Researcher: The target is an ABC transporter ATP-binding domain protein from Streptococcus urinalis.

Target sequence: MFFQAMMDDYAENPRLFILSTHLIQEVENYLTHVIMLKEGQVFLNESIEVVQAKSIKVQQANVSDRNIIGKKQLGSFEEYYLFDDISEDDQELILANGGKLDHYDLQTLFNYLMEV

Starting antibody Fv: VH: QVQLTESGPGLVAPSQSLSITCTVSGFSYNIQPSHWVRQPPGKGLEWLVVIWFPGDTDYNSALKSRLSISKDNSKSQVFLKMNSLQTDDTAMYYCARGSYMGYWGQGTTLTVSS VL: DIELTQSPATLSVTPGDSVSLSCRASQSVQAYLHWYQQKSHESPRLLIKYASTSESGIPSRFSGSGSGTDFTLSINSVETEDFGMYFCQQSYNFPYTFGGGTKLEIK

Co-folded model of the target and the binder:
Amino acid sequence: MFFQAMMDDYAENPRLFILSTHLIQEVENYLTHVIMLKEGQVFLNESIEVVQAKSIKVQQANVSDRNIIGKKQLGSFEEYYLFDDISEDDQELILANGGKLDHYDLQTLFNYLMEV
Amino acid sequence: QVQLTESGPGLVAPSQSLSITCTVSGFSYNIQPSHWVRQPPGKGLEWLVVIWFPGDTDYNSALKSRLSISKDNSKSQVFLKMNSLQTDDTAMYYCARGSYMGYWGQGTTLTVSS
Amino acid sequence: DIELTQSPATLSVTPGDSVSLSCRASQSVQAYLHWYQQKSHESPRLLIKYASTSESGIPSRFSGSGSGTDFTLSINSVETEDFGMYFCQQSYNFPYTFGGGTKLEIK
């Protein structure tokens, strides 16, 4: 696979790789940093750790004051896609009120950010 | 470093309209929600409106008939329009950014007087 | 609209004193309450988010507590730069609302 060959070469000769792609799912696990462009301008410029930590989806909870970037109908519930920090205390509150939390991948983030 | 700068007309006659612009600079992403908040002289803060990343809006219902918010992501700008101004609309107008309004501009003064 | 009532309206203290500012909501806002400082001729500054989480760069002498309807901002050993206005704000329901403020002033 093309990206696996690049990672094999990196293991022998560590260096900076810069990739431009819309097929993010194949490379996400190898990234250290993400730059997203929209209309020729930098739209997101963050470490992969920060991006992954903020990429949170929530259902069955009041998150109306959070940075909602997308939503999806899930049977009788809506699933809210956030790009926001949720502290350990806030996660406990959401869970205690019957909500559910999970992370979503970089491809999903990219797709929501580019729709708009 | 993130900076927010409001610009507006300063002095406006009653019944006219307000148009103010918030320009965001120094930060790498435009996916944060933006708010407008006002403060009459010597008084407290009043939240007016938020625009979310997808373009959705939530307005203070008491002012909704007179308010309009929009944005231009390519210029990192957020716009507020308020119609039918009265003297009690005299206030400092702030833009703020984030889910929990962590970033604030310096504000722009609006005086409504004949 | 959810009304936030702050008390006292004014606190007069000597630097080094420890103080508590109260914010009471007209209905439960869970933990969706935030605290701001505003010094004369300045913009508001976020201190505490979601009742008890300090914003980055805020001195540790500031802390928040409470949930539901009763909230407290505590300032341990007030410093001279702490004098000014303090506002609570709820984000539980629209419209977002602010309390009337507490003025912290030198005795």

Modeller: All structures and binding effects here are computed rather than measured, so they may be mistaken.

Researcher: With each chain numbered sequentially, what does heavy Q32V + light Y32R do, in CDR-H1 and CDR-L1?

Modeller: Computed binding stays about level, so the starting design remains the parent. Heavy residue 32 only grazes target Asn67 either way. Light Arg32 keeps the tyrosine's hydrogen bond to the target Asn62 backbone and adds a salt bridge to target Asp65. However, light Tyr50 loses its contacts with target Asp65 and Asp90, which may offset that bridge.

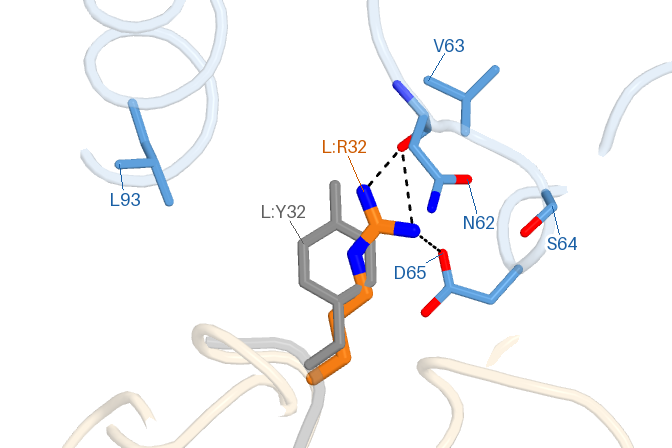
Light Y32R near target Asn62 and Asp65, with the old side chain gray, the new one orange and target residues blue. Dashes in these pictures mark polar contacts in a single prediction; a bond that most other predictions lack is treated as absent in the text.

Researcher: What about light Q30S, in CDR-L1?

Modeller: It ranks about the same and is not kept. Glutamine brushes target Asn97, and serine brushes target Leu93 and Asn97, so neither seems to contribute much.

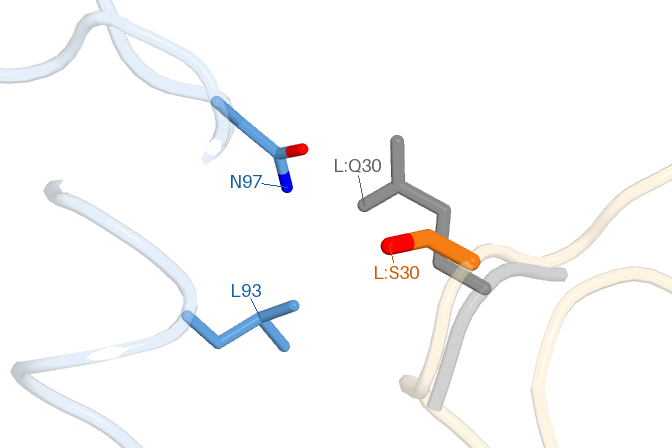
Light Q30S beside target Leu93 and Asn97.

Researcher: And heavy S99R + light Y32L, in CDR-H3 and CDR-L1?

Modeller: That is a large predicted loss. In the parent, heavy Ser99 hydrogen-bonds to target Asp84 and the target Asn67 backbone, while light Tyr32 bonds to the target Asn62 backbone. The mutant cannot be placed reliably. Arginine may crowd its site and leucine lacks a hydroxyl, so either could be responsible.

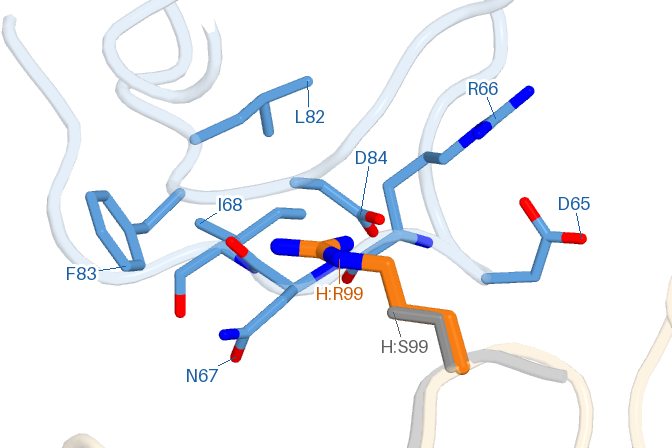
Heavy S99R laid onto the parent's pose, near target Arg66, Asn67 and Asp84.

Researcher: How does heavy F53V + light F94P fare, in CDR-H2 and CDR-L3?

Modeller: It ranks far worse, with no trustworthy bound structure. Heavy Phe53 sits against target Phe43, Ile69, Leu113 and Val116, a hydrophobic patch that valine may be too small to cover. Light Phe94 only skims target Ser64, but proline could distort its loop.

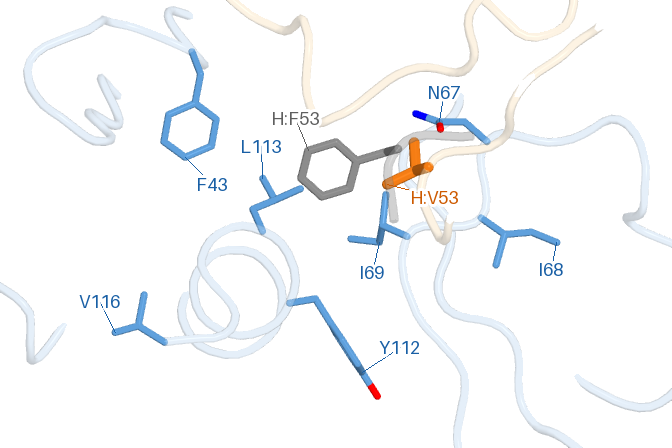
Heavy F53V among target Phe43, Ile69, Leu113 and Val116.

Researcher: What comes of heavy W52D + light Q30R, in CDR-H2 and CDR-L1?

Modeller: Computed binding goes down sharply, and the new contacts are uncertain. Heavy Trp52 rests on target Asp65, so aspartate would plausibly trade packing for charge repulsion. Light Gln30 is peripheral, though an effect of arginine there cannot be excluded.

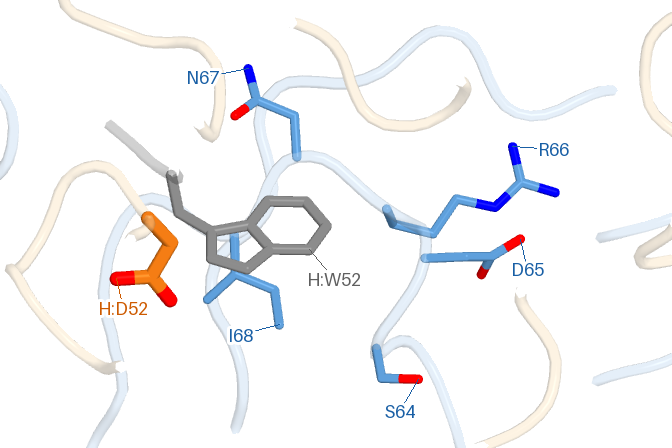
Heavy W52D near target Asp65, Arg66 and Asn67.

Researcher: And heavy S99E on its own?

Modeller: It is expected to hurt badly, and no dependable pose emerges. Serine fits against target Arg66 while bonding to target Asn67 and Asp84. The site probably needs that compact hydroxyl, whereas glutamate is longer and would bring negative charge near the aspartate.

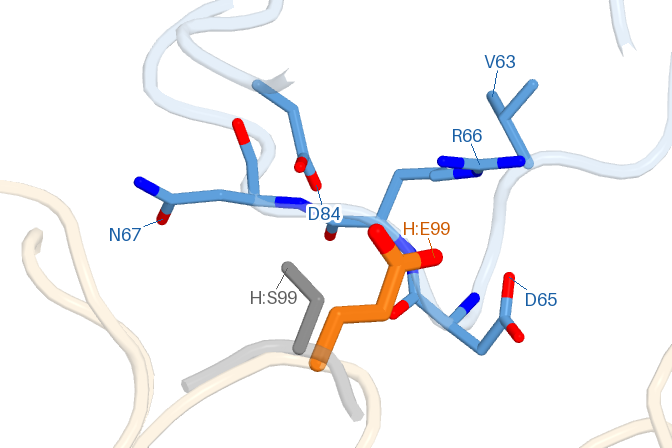
Heavy S99E laid onto the parent's pose, near target Arg66, Asn67 and Asp84.

Researcher: What about heavy S99A + light F94R?

Modeller: This mutant is far inferior by the score, and its placement is unresolved. Alanine is small but cannot make serine's side-chain hydrogen bonds, which fits the same inference. Arginine near target Ser64 could also contribute.

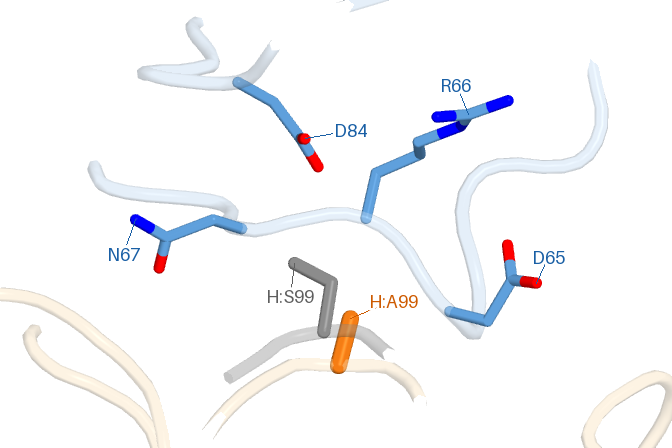
Heavy S99A beside target Arg66, Asn67 and Asp84.

Researcher: What does heavy P54A do in CDR-H2?

Modeller: Its rank is essentially unchanged, and the parent stays. Proline lies against target Ile69, whereas alanine just reaches target Val116. Elsewhere, heavy Trp52 gains packing with target Asn67 and heavy Tyr29 loses it with target Leu44, perhaps an even trade.

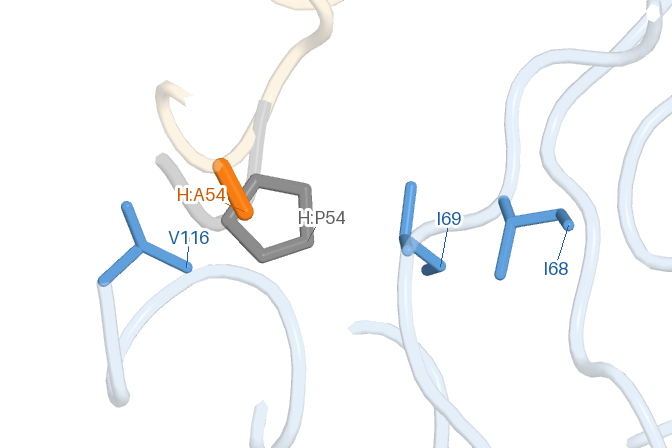
Heavy P54A near target Ile68, Ile69 and Val116.

Researcher: And heavy S28Y + heavy G102K, in CDR-H1 and CDR-H3?

Modeller: The predicted loss is large. Heavy Ser28 lightly touches the target from Phe43 to Glu46, and heavy Gly102 makes no lasting contact. With no reliable mutant structure, these contacts do not explain the drop.

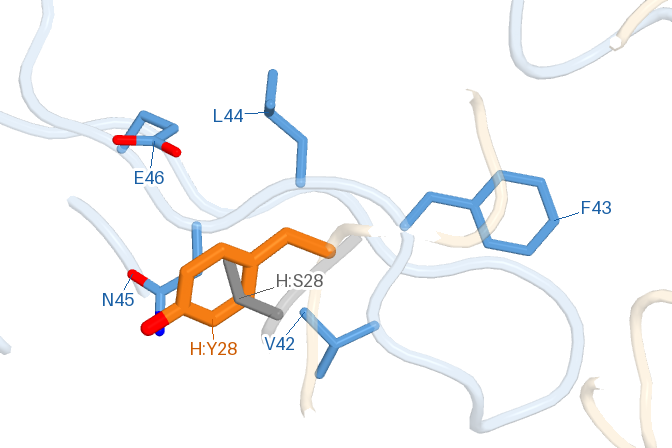
Heavy S28Y alongside target Phe43, Leu44, Asn45 and Glu46.

Researcher: How about heavy P54I + heavy Y100G, in CDR-H2 and CDR-H3?

Modeller: Computed binding goes up, and this becomes the parent. Heavy Ile54 keeps the contact with target Ile69 and extends to target Val116, while heavy Gly100 gives up the tyrosine's faint contact with target Asp84 and Asp85. Heavy Trp52 gains packing against target Arg66 and Asn67, though heavy Ile31 loses target Leu113. Fuller coverage of the hydrophobic patch is a plausible cause, but the replacements' contributions cannot be separated.

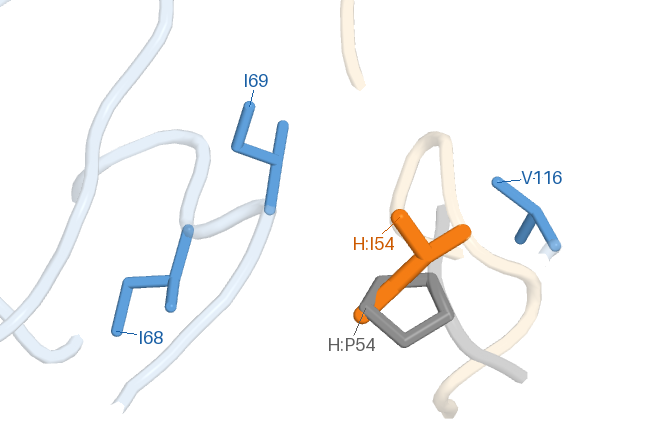
Heavy P54I near target Ile68, Ile69 and Val116.

Researcher: On that parent, what does heavy F27W do in CDR-H1?

Modeller: It makes no appreciable predicted difference and is dropped. Phenylalanine has no stable target contact, and tryptophan merely grazes target Asn45. Heavy Ile31 regains target Leu113, but heavy Trp52 and light Ala31 lose some packing.

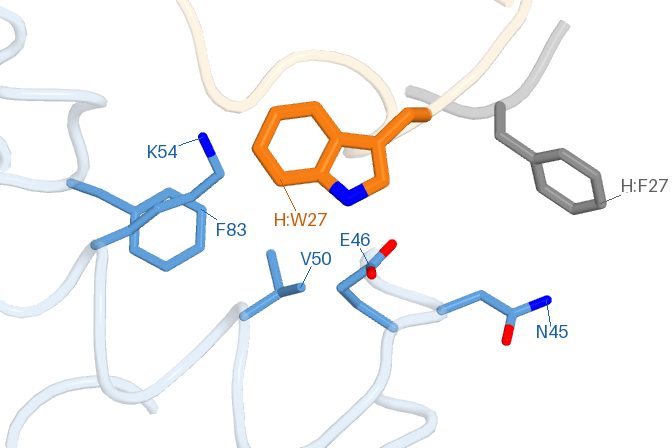
Heavy F27W near target Asn45 and Glu46, with the old binder laid onto the new pose.

Researcher: And heavy Q32H, in the same loop?

Modeller: It ranks alongside the parent, which stays. A glancing contact with target Asp85 gives way to one with target Asn67. Heavy Asp56 gains a salt bridge to target Lys71, possibly balanced by lost packing at heavy Trp52 and light Ala31.

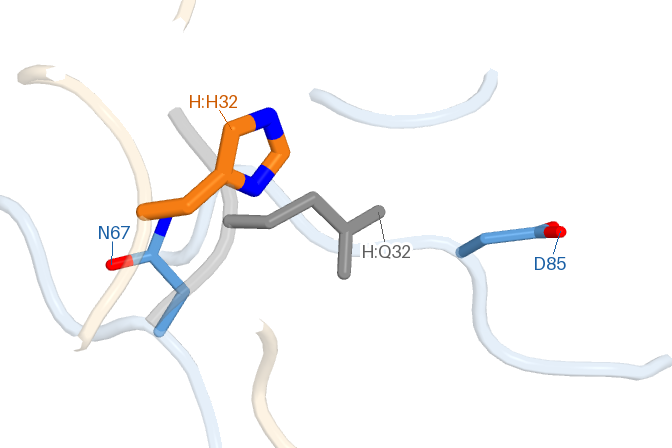
Heavy Q32H with target Asn67 and Asp85.

Researcher: What about heavy W52Y, in CDR-H2?

Modeller: It brings a large predicted gain and becomes the parent. Tryptophan lies against target Asp65, Arg66 and Asn67, whereas tyrosine packs with target Ser64 and Ile68 and hydrogen-bonds to that serine's backbone. A slimmer ring tipped with a hydroxyl seems to suit this largely polar loop. Heavy Tyr29 also gains a hydrogen bond to target Glu46, and heavy Ile31 trades its backbone bond to target Asn67 for packing there and on target Ile69. Light Tyr32 loses its packing with target Asp65.

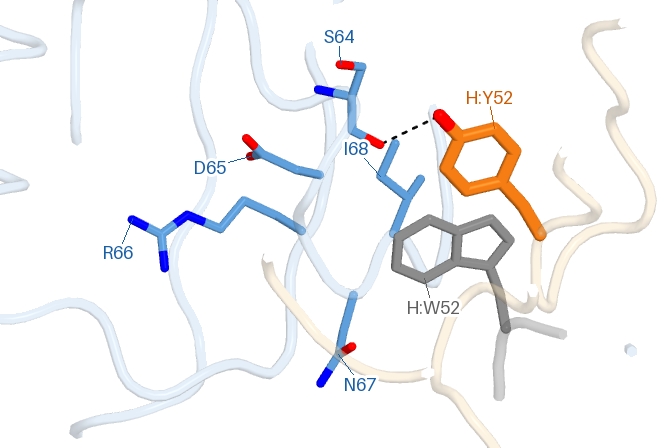
Heavy W52Y beside the target stretch from Ser64 to Ile68.

Researcher: How does heavy P33H + heavy F53Y fare, in CDR-H1 and CDR-H2?

Modeller: It is inferior by the score and is not kept. Both positions retain their packing and add hydrogen bonds: heavy His33 to target Asn67 and the target Asp65 backbone, heavy Tyr53 to target Lys38 and the target Leu113 backbone. But heavy Tyr29 loses its hold on target Leu44 and Glu46, which may outweigh the additions.

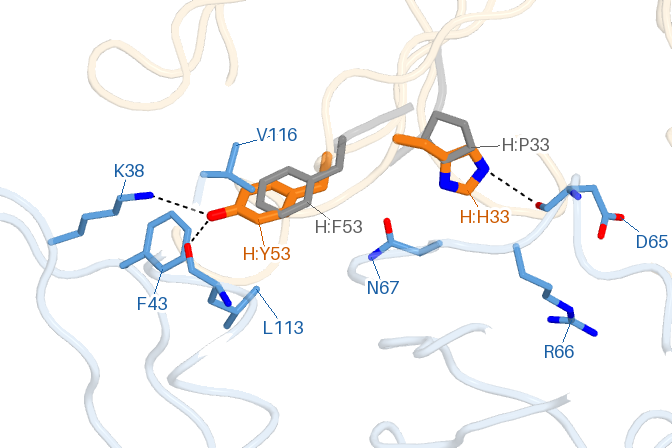
Heavy P33H + heavy F53Y with target Lys38, Asp65, Asn67 and Leu113.

Researcher: And heavy Y29V, in CDR-H1?

Modeller: Computed binding goes down, so tyrosine stays. It covers target Leu44, Glu46 and Phe83 and hydrogen-bonds to the glutamate, while valine, apparently too short, holds no steady contact. Hydrogen bonds from heavy Ser99 to target Asn67 and from light Ser91 to target Asn62 also disappear.

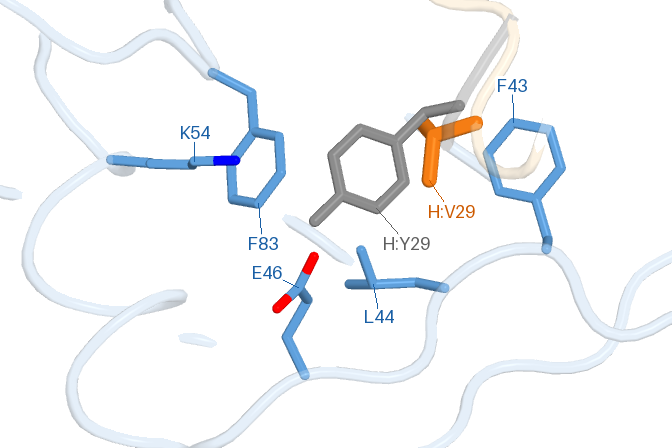
Heavy Y29V near target Leu44, Glu46 and Phe83.

Researcher: What does light T53Q do in CDR-L2?

Modeller: The ranking hardly moves, and the parent stays. Threonine only brushes target Ser87 and Asp90, while glutamine hydrogen-bonds to both. At target Asp65, light Tyr96 gains a bond and light Ser91 loses packing. The new bonds may do little more than replace bonds to water.

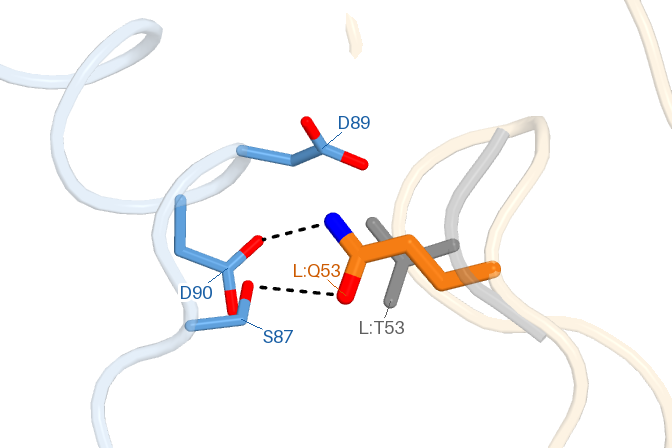
Light T53Q near target Ser87, Asp89 and Asp90.

Researcher: Which design is best overall?

Modeller: The one carrying heavy W52Y + heavy P54I + heavy Y100G, which ranks far better than the start and has a confidently predicted interface.

Final design: VH: QVQLTESGPGLVAPSQSLSITCTVSGFSYNIQPSHWVRQPPGKGLEWLVVIYFIGDTDYNSALKSRLSISKDNSKSQVFLKMNSLQTDDTAMYYCARGSGMGYWGQGTTLTVSS VL: DIELTQSPATLSVTPGDSVSLSCRASQSVQAYLHWYQQKSHESPRLLIKYASTSESGIPSRFSGSGSGTDFTLSINSVETEDFGMYFCQQSYNFPYTFGGGTKLEIK

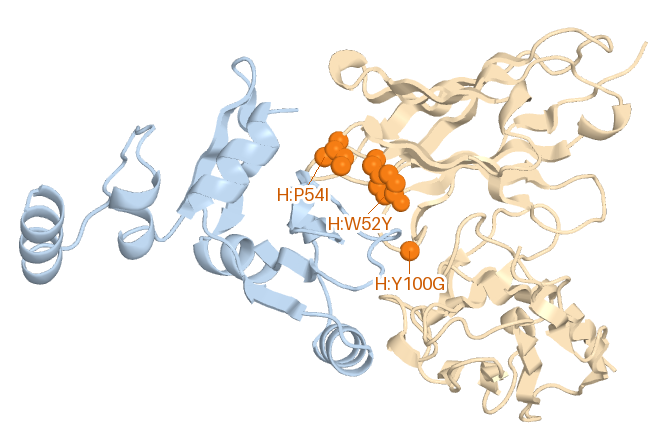
The whole final complex, with the target pale blue, the binder pale orange and side chains that differ from the start as orange spheres.

Researcher: What does this target want from a binder?

Modeller: Along the target loop from Asn62 to Ile68, the predictions favor hydroxyl-bearing side chains. Heavy Tyr52 gives the clearest predicted gain, and small heavy Ser99 links target Asn67 and Asp84. Light Tyr32, Tyr50, Ser91 and Tyr96 also hydrogen-bond to this loop.

On the patch around target Phe43, Ile69, Leu113 and Val116, they favor substantial hydrophobic residues: heavy Ile31, Phe53 and Ile54, although the last is supported only together with heavy Gly100. Heavy position 29 appears to need tyrosine's reach toward target Leu44, Glu46 and Phe83.

They argue against replacing heavy Ser99 or shortening heavy Tyr29. Less directly, paired replacements warn against an acid at heavy 52, a small residue at heavy 53, and added bulk at heavy 28 and 102 together. Extra polar contacts bring no predicted gain in themselves, particularly when existing packing is lost.